Editing an antibody against a nicotinate-nucleotide adenylyltransferase

The starting design was an antibody Fv modelled against a probable nicotinate-nucleotide adenylyltransferase, with both of its chains resting on a patch of helices, loops and a strand. Every structure and binding outcome described here was computed, and none was measured.

Target sequence: MKKIGLFGGTFDPPHNGHLLMANEVRFQVGLDEIWFIPNHKPPHKTDRKRADSRHRVKMVEAAIESNPHFRLELIEMEREGPSYTVDTVELLKKRHPEDEFFFMIGADMVEYLPKWHRIDDLLQMITFIGMKRPGYTGSTTYSLLFADVPAFDVSSTLIRQRIMQEKPVDYLLPKAVERYIKEHHLYES

Starting design: VH: EVQLVQSGAEVKKPGSSVKVSCKASGGTSSDYSINWVRQAPGQGLEWMGGIDTSEDTINYAQKFQGRVTITADESTSTAYMELSSLRSEDTAVYFCARGKLQFSPRRFIWGQGTMVTVSS VL: QSVLTQPPSASGTPGLRVTISCSGSSSNLGTSSVNWYQHLPGTAPKLLIHSDIERPSGVPDRFSGSKSGTSASLAISGLQSEDEADYYCAAIDIDILGPVFGGGTKLTVL

In silico complex, binder last:
């Protein structure tokens, strides 16, 4: 039996903020593994400033390669139809009945949980982990775990903008990811 | 329910080309992949390449890069695979398989297969 | 050389159980689902199991799948003579960026 944290995102690109959050959540909550789950690409084919799904998968692989506690999970890439979290969790629990799943979200998103598709069913299947940045003061009536994550005010959007402008991205994302981006000319103007 | 119907069997000489068609009927989604998989006599299934309509990408297996061309005509719901510079080793049954997005063989729907015989 | 490794043959006795293994790596079975296809010569391959364990409508419950880490298994209980066929495992491979298949297992029912 393993305790597994589920970390969903676009990862376009993955960056050191993602890795820091995953590492802190794993340590503070006592999880065995963190599974990075890239979502399916939105159907806007004309957005040339975004990486396609294959590149995003390869970049996550490169980002987590050195950490044996981090794993890539492609379930969102393989699914048919709309991708609701409850559907993903149902499939994962059916495929891994011996394991316990925890779902990672930004603490600022906790207030929107009542609007999630089938949230009551989802709450019966997993425990949410709210990732708190410094200064977070929100509250909820839901039973959640919380982890304190370092402030890392850098986003994938900032990184993409820097690359388009030919500005440095040193220390914002892993070198292996930066090399991949350069080799495949991702995010260039 | 989607059904895939492929073009009929072909006999070809070495050095020529073959173009196999795969017509879909009953499909409603614009987000799918068409993959080409072959089976030589006494051999297993071998992926040759595919086209993903959602991301407008084509991906070829390295073994066939430069010899295979995959296209699709969405107005007729027909995909094509053309294999050039044929050799006797290319004698095989060629299948098209429709999947969902990306490169997953999950829930492939297969055509009936097209026998291509390459003989001198 | 197939990316996924299967035994080239297996045999079983009618009414009993047989299993067919599939071995892969972190770039395929370790990150994505296994899917199983039954193939009778002269026909299209038929989906038996998708998403590691799921049976499509019309597939008998005597077919079952499992996966652990980079290894997967197809089990056939209550073996019948019509189960004599070739069986293939299939998955995504993120290094190839496409589908990969096992070499196939020829099942003989004795």
């Amino acid at each position: 039996m393993k305790k597994i944290g589920l970390f969903g995102g676009t990862f376009d690109p993955p960056h050191n903020g993602h890795l820091l959050m995953a590492n802190e959540v794993r340590f503070q909550v006592g999880l065995d593994e963190i599974w990075f789950i890239p979502n399916h690409k939105p159907p806007h084919k004309t957005d040339r400033k975004r990486a396609d799904s294959r590149h995003r998968v390869k970049m996550v692989e490169a980002a987590i390669e050195s950490n044996p506690h981090f794993r890539l999970e492609l379930i969102e890439m393989e699914r048919e139809g709309p991708s609701y979290t409850v559907d993903t969790v149902e499939l994962l629990k059916k495929r891994h009945p011996e394991d316990e799943f925890f779902f990672m979200i930004g603490a600022d998103m906790v207030e929107y949980l009542p609007k999630w598709h089938r949230i009551d069913d989802l709450l019966q299947m997993i425990t949410f982990i709210g990732m708190k940045r410094p200064g977070y003061t929100g509250s909820t009536t839901y039973s959640l775990l919380f982890a304190d994550v370092p402030a890392f005010d850098v986003s994938s959007t900032l990184i993409r903008q820097r690359i388009m402008q030919e500005k440095p991205v040193d220390y914002l994302l892993p070198k292996a990811v930066e090399r991949y981006i350069k080799e495949h000319h991702l995010y260039e103007s | 329910e989607v059904q895939l119907v492929q073009s009929g069997a072909e006999v070809k000489k070495p050095g020529s080309s073959v173009k196999v068609s795969c017509k879909a009927s009953g499909g409603t989604s614009s987000d799918y992949s068409i993959n080409w998989v072959r089976q030589a006599p006494g051999q297993g299934l071998e992926w040759m390449g595919g086209i993903d309509t959602s991301e407008d990408t084509i991906n070829y297996a390295q073994k066939f890069q430069g010899r295979v061309t995959i296209t699709a005509d969405e107005s007729t719901s027909t995909a094509y695979m053309e294999l050039s510079s044929l050799r006797s080793e290319d004698t095989a049954v060629y299948f098209c398989a429709r999947g969902k997005l990306q490169f997953s063989p999950r829930r492939f729907i297969w055509g009936q297969g097209t026998m291509v015989t390459v003989s001198s | 050389q197939s990316v996924l490794t299967q035994p080239p043959s297996a045999s079983g006795t009618p009414g009993l159980r047989v299993t067919i293994s599939c071995s892969g790596s972190s770039s395929n079975l370790g990150t994505s689902s296994v899917n199983w296809y039954q193939h009778l010569p002269g026909t299209a391959p038929k989906l038996l199991i998708h998403s590691d364990i799921e049976r499509p409508s019309g597939v008998p419950d005597r077919f079952s799948g499992s996966k652990s880490g980079t290894s997967a298994s197809l089990a056939i209980s209550g073996l019948q003579s019509e189960d004599e066929a070739d069986y293939y495992c299939a998955a995504i491979d993120i290094d190839i960026l496409g589908p990969v298949f096992g070499g196939g297992t020829k099942l003989t029912v004795l």

Binder residues are labelled heavy or light and numbered sequentially along each chain. Residues without a chain label belong to the target.

Heavy CDR-H3 lay across H40, R54, M77, E78 and E80, while CDR-H2 hydrogen-bonded to S53. Light CDR-L1 ran along L72 and L74 and reached E78. CDR-L2 formed salt bridges with K94 and R95, and CDR-L3 leaned on the helix carrying R54, V57, K58 and E61. Each variant was made from the best design so far, called the parent.

1. Heavy L101I with light S33N brought a large predicted loss in binding. In the parent, heavy L101 rested against H40, and light S33 hydrogen-bonded to E78 through both backbone and side chain. The variant could not be placed reliably on the target. Isoleucine branches closer to the backbone and asparagine is longer than serine, so either might have disturbed the fit. Neither edit was kept.

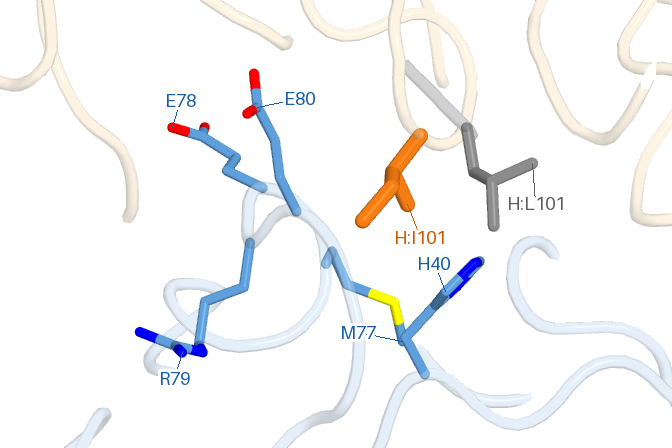
Heavy L101I near target H40, M77 and E78, with the old side chain in gray, the new one in orange and target residues in blue. Only one of the repeated predictions is pictured each time, with dashes for its possible hydrogen bonds; the description keeps to bonds found in a majority of the models.

2. Bearing heavy F103V, the binder was predicted to bind far less strongly. The phenylalanine had lain against R54, and with valine there was no convincing model of the complex. An aromatic ring offers arginine a broad face that a small branched side chain probably could not replace. The parent stayed as it was.

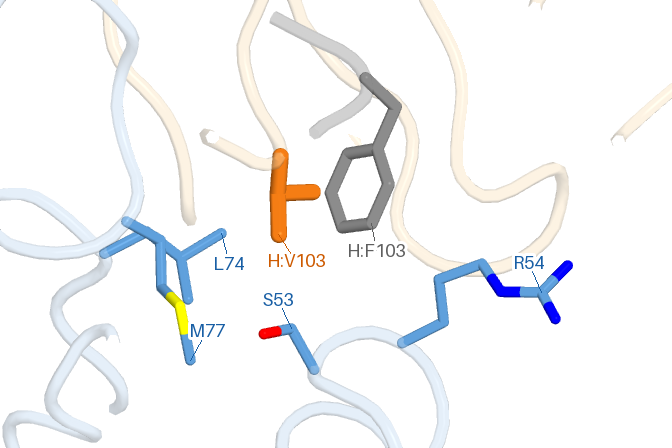
Heavy F103V beside target S53, R54, L74 and M77.

3. In the model, light T31V left the binder far better at binding. Threonine had touched L72 and made a backbone-to-backbone hydrogen bond with L74. Valine kept both and added packing against L74, while heavy L101 gained contact with M77. Swapping a hydroxyl for a methyl preserves shape and removes polarity, which likely suited the neighbouring leucines. This variant became the parent.

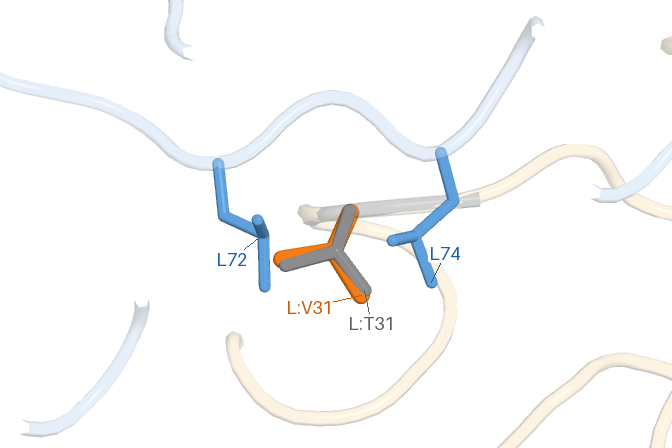
Light T31V with target L72 and L74.

4. For light S32A, the computed effect on binding was essentially nil. Alanine sat against L74 as serine had, suggesting that the hydroxyl added little here. The parent kept its serine.

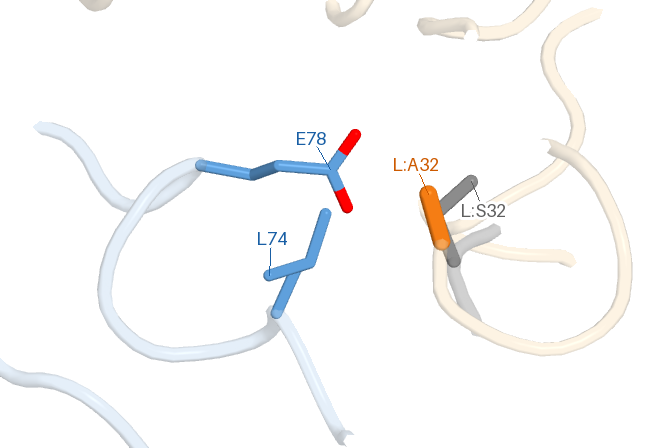
Light S32A near target L74 and E78.

5. With light L97I, the binder was expected to bind less strongly. Leucine had reached both R54 and K58, whereas isoleucine reached only R54. Arginine and lysine have long hydrocarbon stems that can serve as packing surfaces, and moving the branch point apparently cost the shape needed to span them. The edit was dropped.

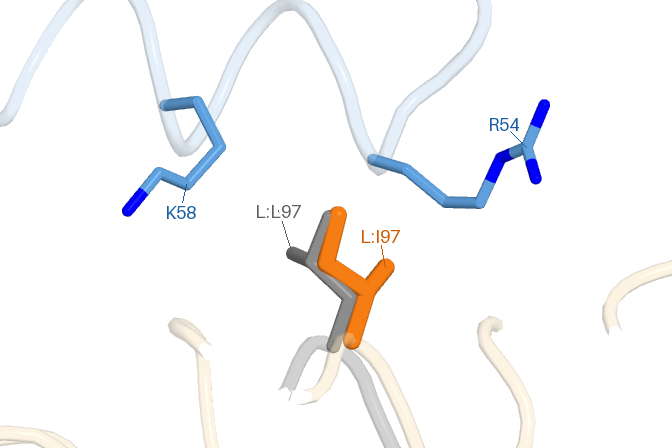
Light L97I beside target R54 and K58.

6. Heavy G99S and heavy R106H together made the modelled binder better at binding. Neither glycine nor serine at heavy 99 had a lasting contact with the target. Histidine at heavy 106 did what arginine had done, lying against E78 and hydrogen-bonding to its backbone. Elsewhere, heavy T57 gained contact with D52. The contacts at the edited sites did not explain the gain, and neither edit was tested alone. Both were carried forward.

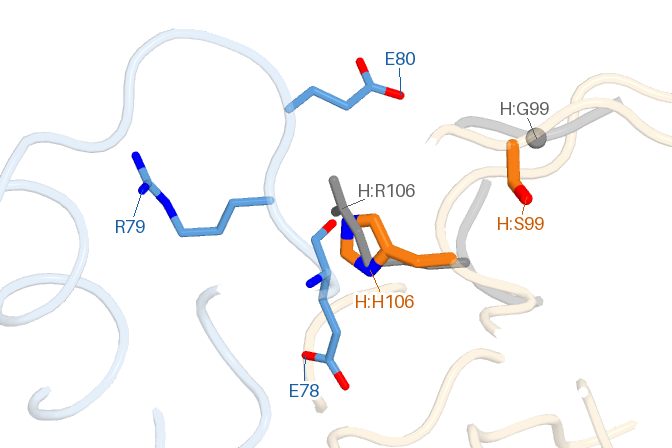
Heavy R106H and heavy G99S with target E78, R79 and E80.

7. Pairing heavy F103D with heavy R107H produced a large predicted loss. Heavy F103 had pressed against S53 and R54, while heavy R107 only grazed E80 in this parent. No dependable binding arrangement emerged for the variant. Given the earlier valine result, losing the ring was the likelier cause, even though aspartate might seem a natural partner for R54. The pairing left that uncertain, and both edits were discarded.

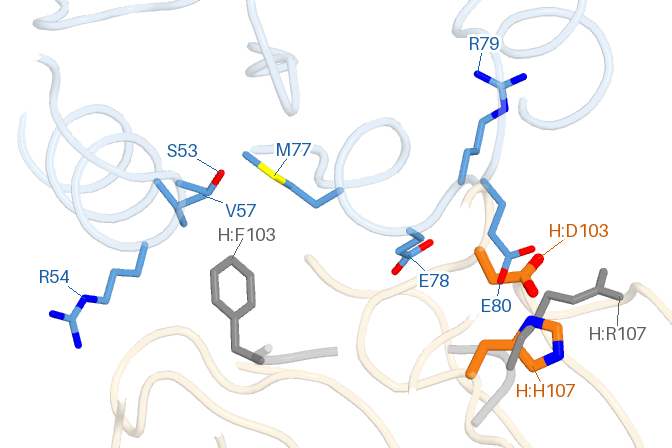
Heavy F103D and heavy R107H laid onto the earlier design's pose, with target S53, R54, E78 and E80.

8. Carrying heavy L101R, the binder was predicted to bind more strongly. Leucine had contacted M77. Arginine extended along H40, M77 and E78 and hydrogen-bonded to the backbone of R79. Heavy T57 also gained contact with R54, although heavy H106 lost its hydrogen bond to the E78 backbone. A long stem with a positive, hydrogen-donating tip plausibly suited this acidic stretch of the target. The variant became the parent.

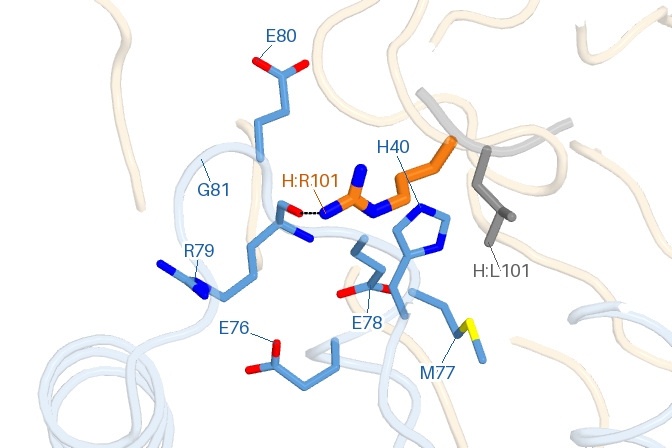
Heavy L101R among target H40, M77, E78 and R79.

9. In the model, heavy K100F left the binder worse at binding. Phenylalanine lay against E80 as lysine had, but the surroundings shifted. Hydrogen bonds formed from heavy N59 to R54 and from heavy R101 to H40, and heavy F103 reached M77. Meanwhile, packing was lost between heavy E55 and P43, heavy R101 and E78, and heavy Q102 and R54. Those losses, or the removal of a positive charge beside E80, may have outweighed the additions. Lysine stayed.

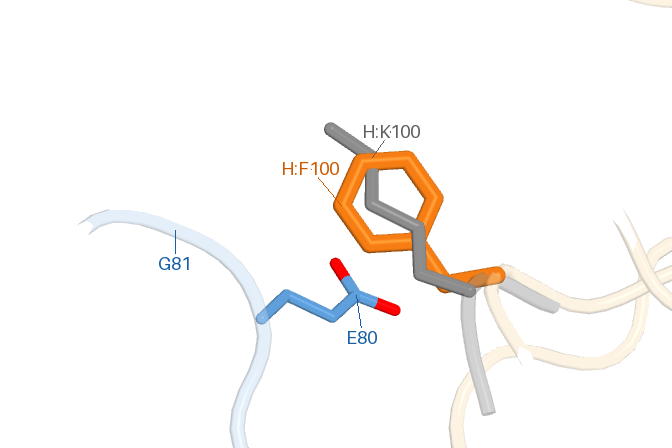
Heavy K100F next to target E80 and G81.

10. Heavy S54G with heavy R107K made no clear difference to computed binding. Serine at heavy 54 had brushed P42 and P43, and glycine brushed K45 instead. At heavy 107, the salt bridge to E80 gave way to a faint contact. The bridge may have been worth little, though the edits could also have offset each other. Neither was adopted.

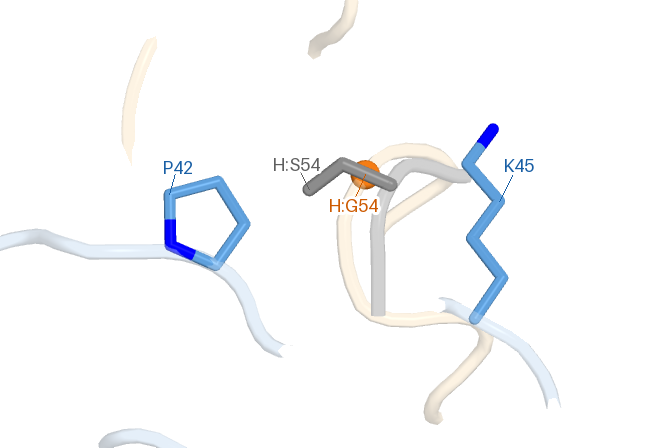
Heavy S54G near target P42 and K45.

11. Bearing light I94N, the binder was expected to bind far less strongly. Isoleucine had nestled against V57 and E61, with its backbone hydrogen-bonded to K58. The variant gave no trustworthy placement on the target. Asparagine is roughly similar in size but polar, so the result suggested a need for nonpolar packing against this helix. The edit was dropped.

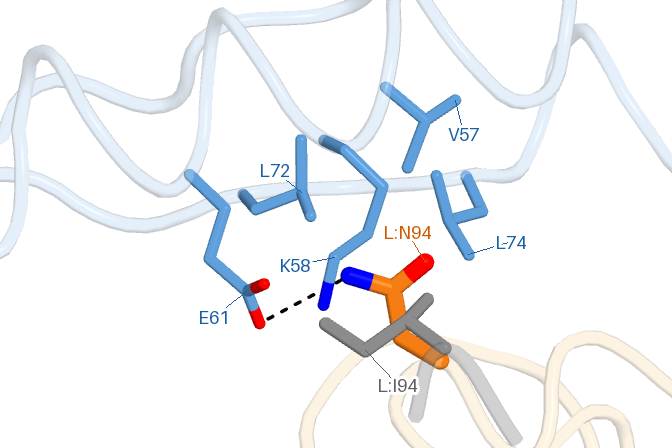
Light I94N with target V57, K58 and E61.

12. Heavy S33A and heavy R107G left the modelled binder about as good at binding as before. Heavy 33 had no persistent target contact in either form, and glycine at heavy 107 gave up the E80 salt bridge for a marginal touch. Heavy S54 gained packing with P42 and heavy R101 a hydrogen bond to the E76 backbone, while heavy T57 lost R54. The bridge again looked dispensable, unless other changes compensated. The parent was retained.

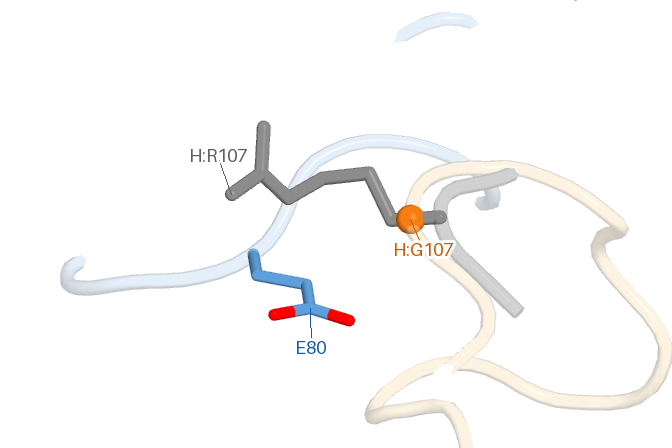
Heavy R107G and target E80.

13. The predicted consequence of light S33W with light I53P was a large loss. Tryptophan kept the backbone hydrogen bond to E78 and reached R95, but lost the bond made by the serine hydroxyl. Proline gave up isoleucine's packing against K94 and R95. Light V31 lost its backbone bond to L74, light S32 traded L74 packing for a hydrogen bond to E78, and heavy T57 lost R54. The bulky ring may have displaced CDR-L1, but its effect could not be separated from the proline's. Both edits were discarded.

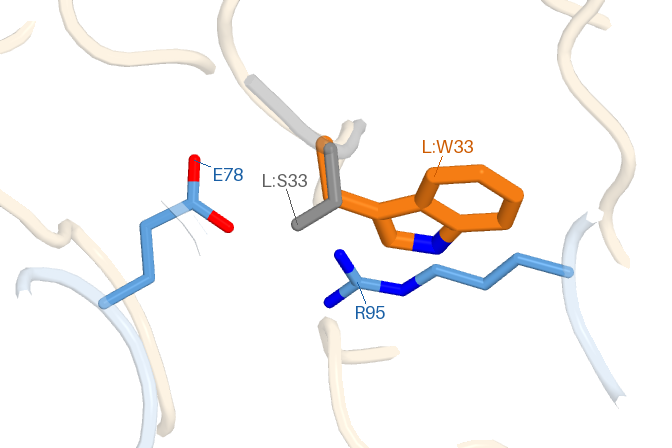
Light S33W with target E78 and R95.

14. With heavy R107K alone, the binder was predicted to bind with about the same strength. Lysine preserved the salt bridge to E80, and light E54 lost contact with L91 at no evident cost. This fitted the picture of heavy 107 as a tolerant position. The edit was not carried forward.

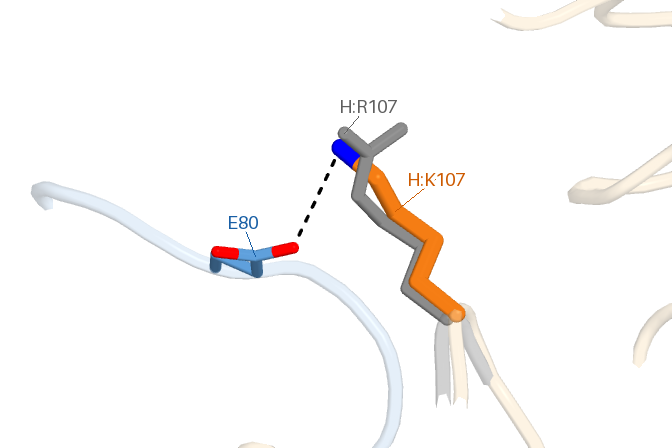
Heavy R107K beside target E80.

The best design overall was variant 8, which carried light T31V and heavy G99S, L101R and R106H. Its predicted binding was far better than that of the starting design, and its interface was modelled with confidence.

Final design: VH: EVQLVQSGAEVKKPGSSVKVSCKASGGTSSDYSINWVRQAPGQGLEWMGGIDTSEDTINYAQKFQGRVTITADESTSTAYMELSSLRSEDTAVYFCARSKRQFSPHRFIWGQGTMVTVSS VL: QSVLTQPPSASGTPGLRVTISCSGSSSNLGVSSVNWYQHLPGTAPKLLIHSDIERPSGVPDRFSGSKSGTSASLAISGLQSEDEADYYCAAIDIDILGPVFGGGTKLTVL

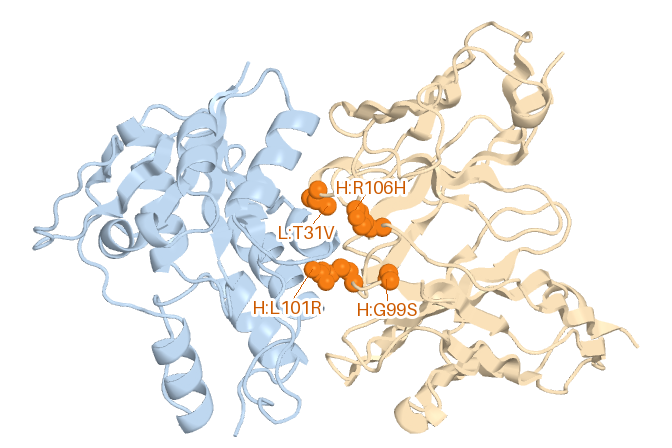
The whole final complex, with the target in pale blue, the binder in pale orange and side chains that differ from the start as orange spheres.

On the light chain, the predictions favored well-fitted nonpolar side chains: valine at light 31 against L72 and L74, isoleucine at light 94 against V57 and E61, and leucine at light 97 against K58. On the heavy chain, they favored an aromatic ring at heavy 103 against R54, arginine at heavy 101 reaching from H40 to the R79 backbone, and lysine over phenylalanine at heavy 100 beside E80. Heavy S99 and heavy H106 were supported only as a pair. Light 32 tolerated alanine, and heavy 107 appeared not to need its salt bridge.

The predictions argued against polar side chains at light 31 or 94, isoleucine at light 97, and removing the ring at heavy 103. Keeping the small hydrogen-bonding serine at light 33 beside E78, and isoleucine at light 53 against K94 and R95, also looked safer, although that evidence came only from paired edits.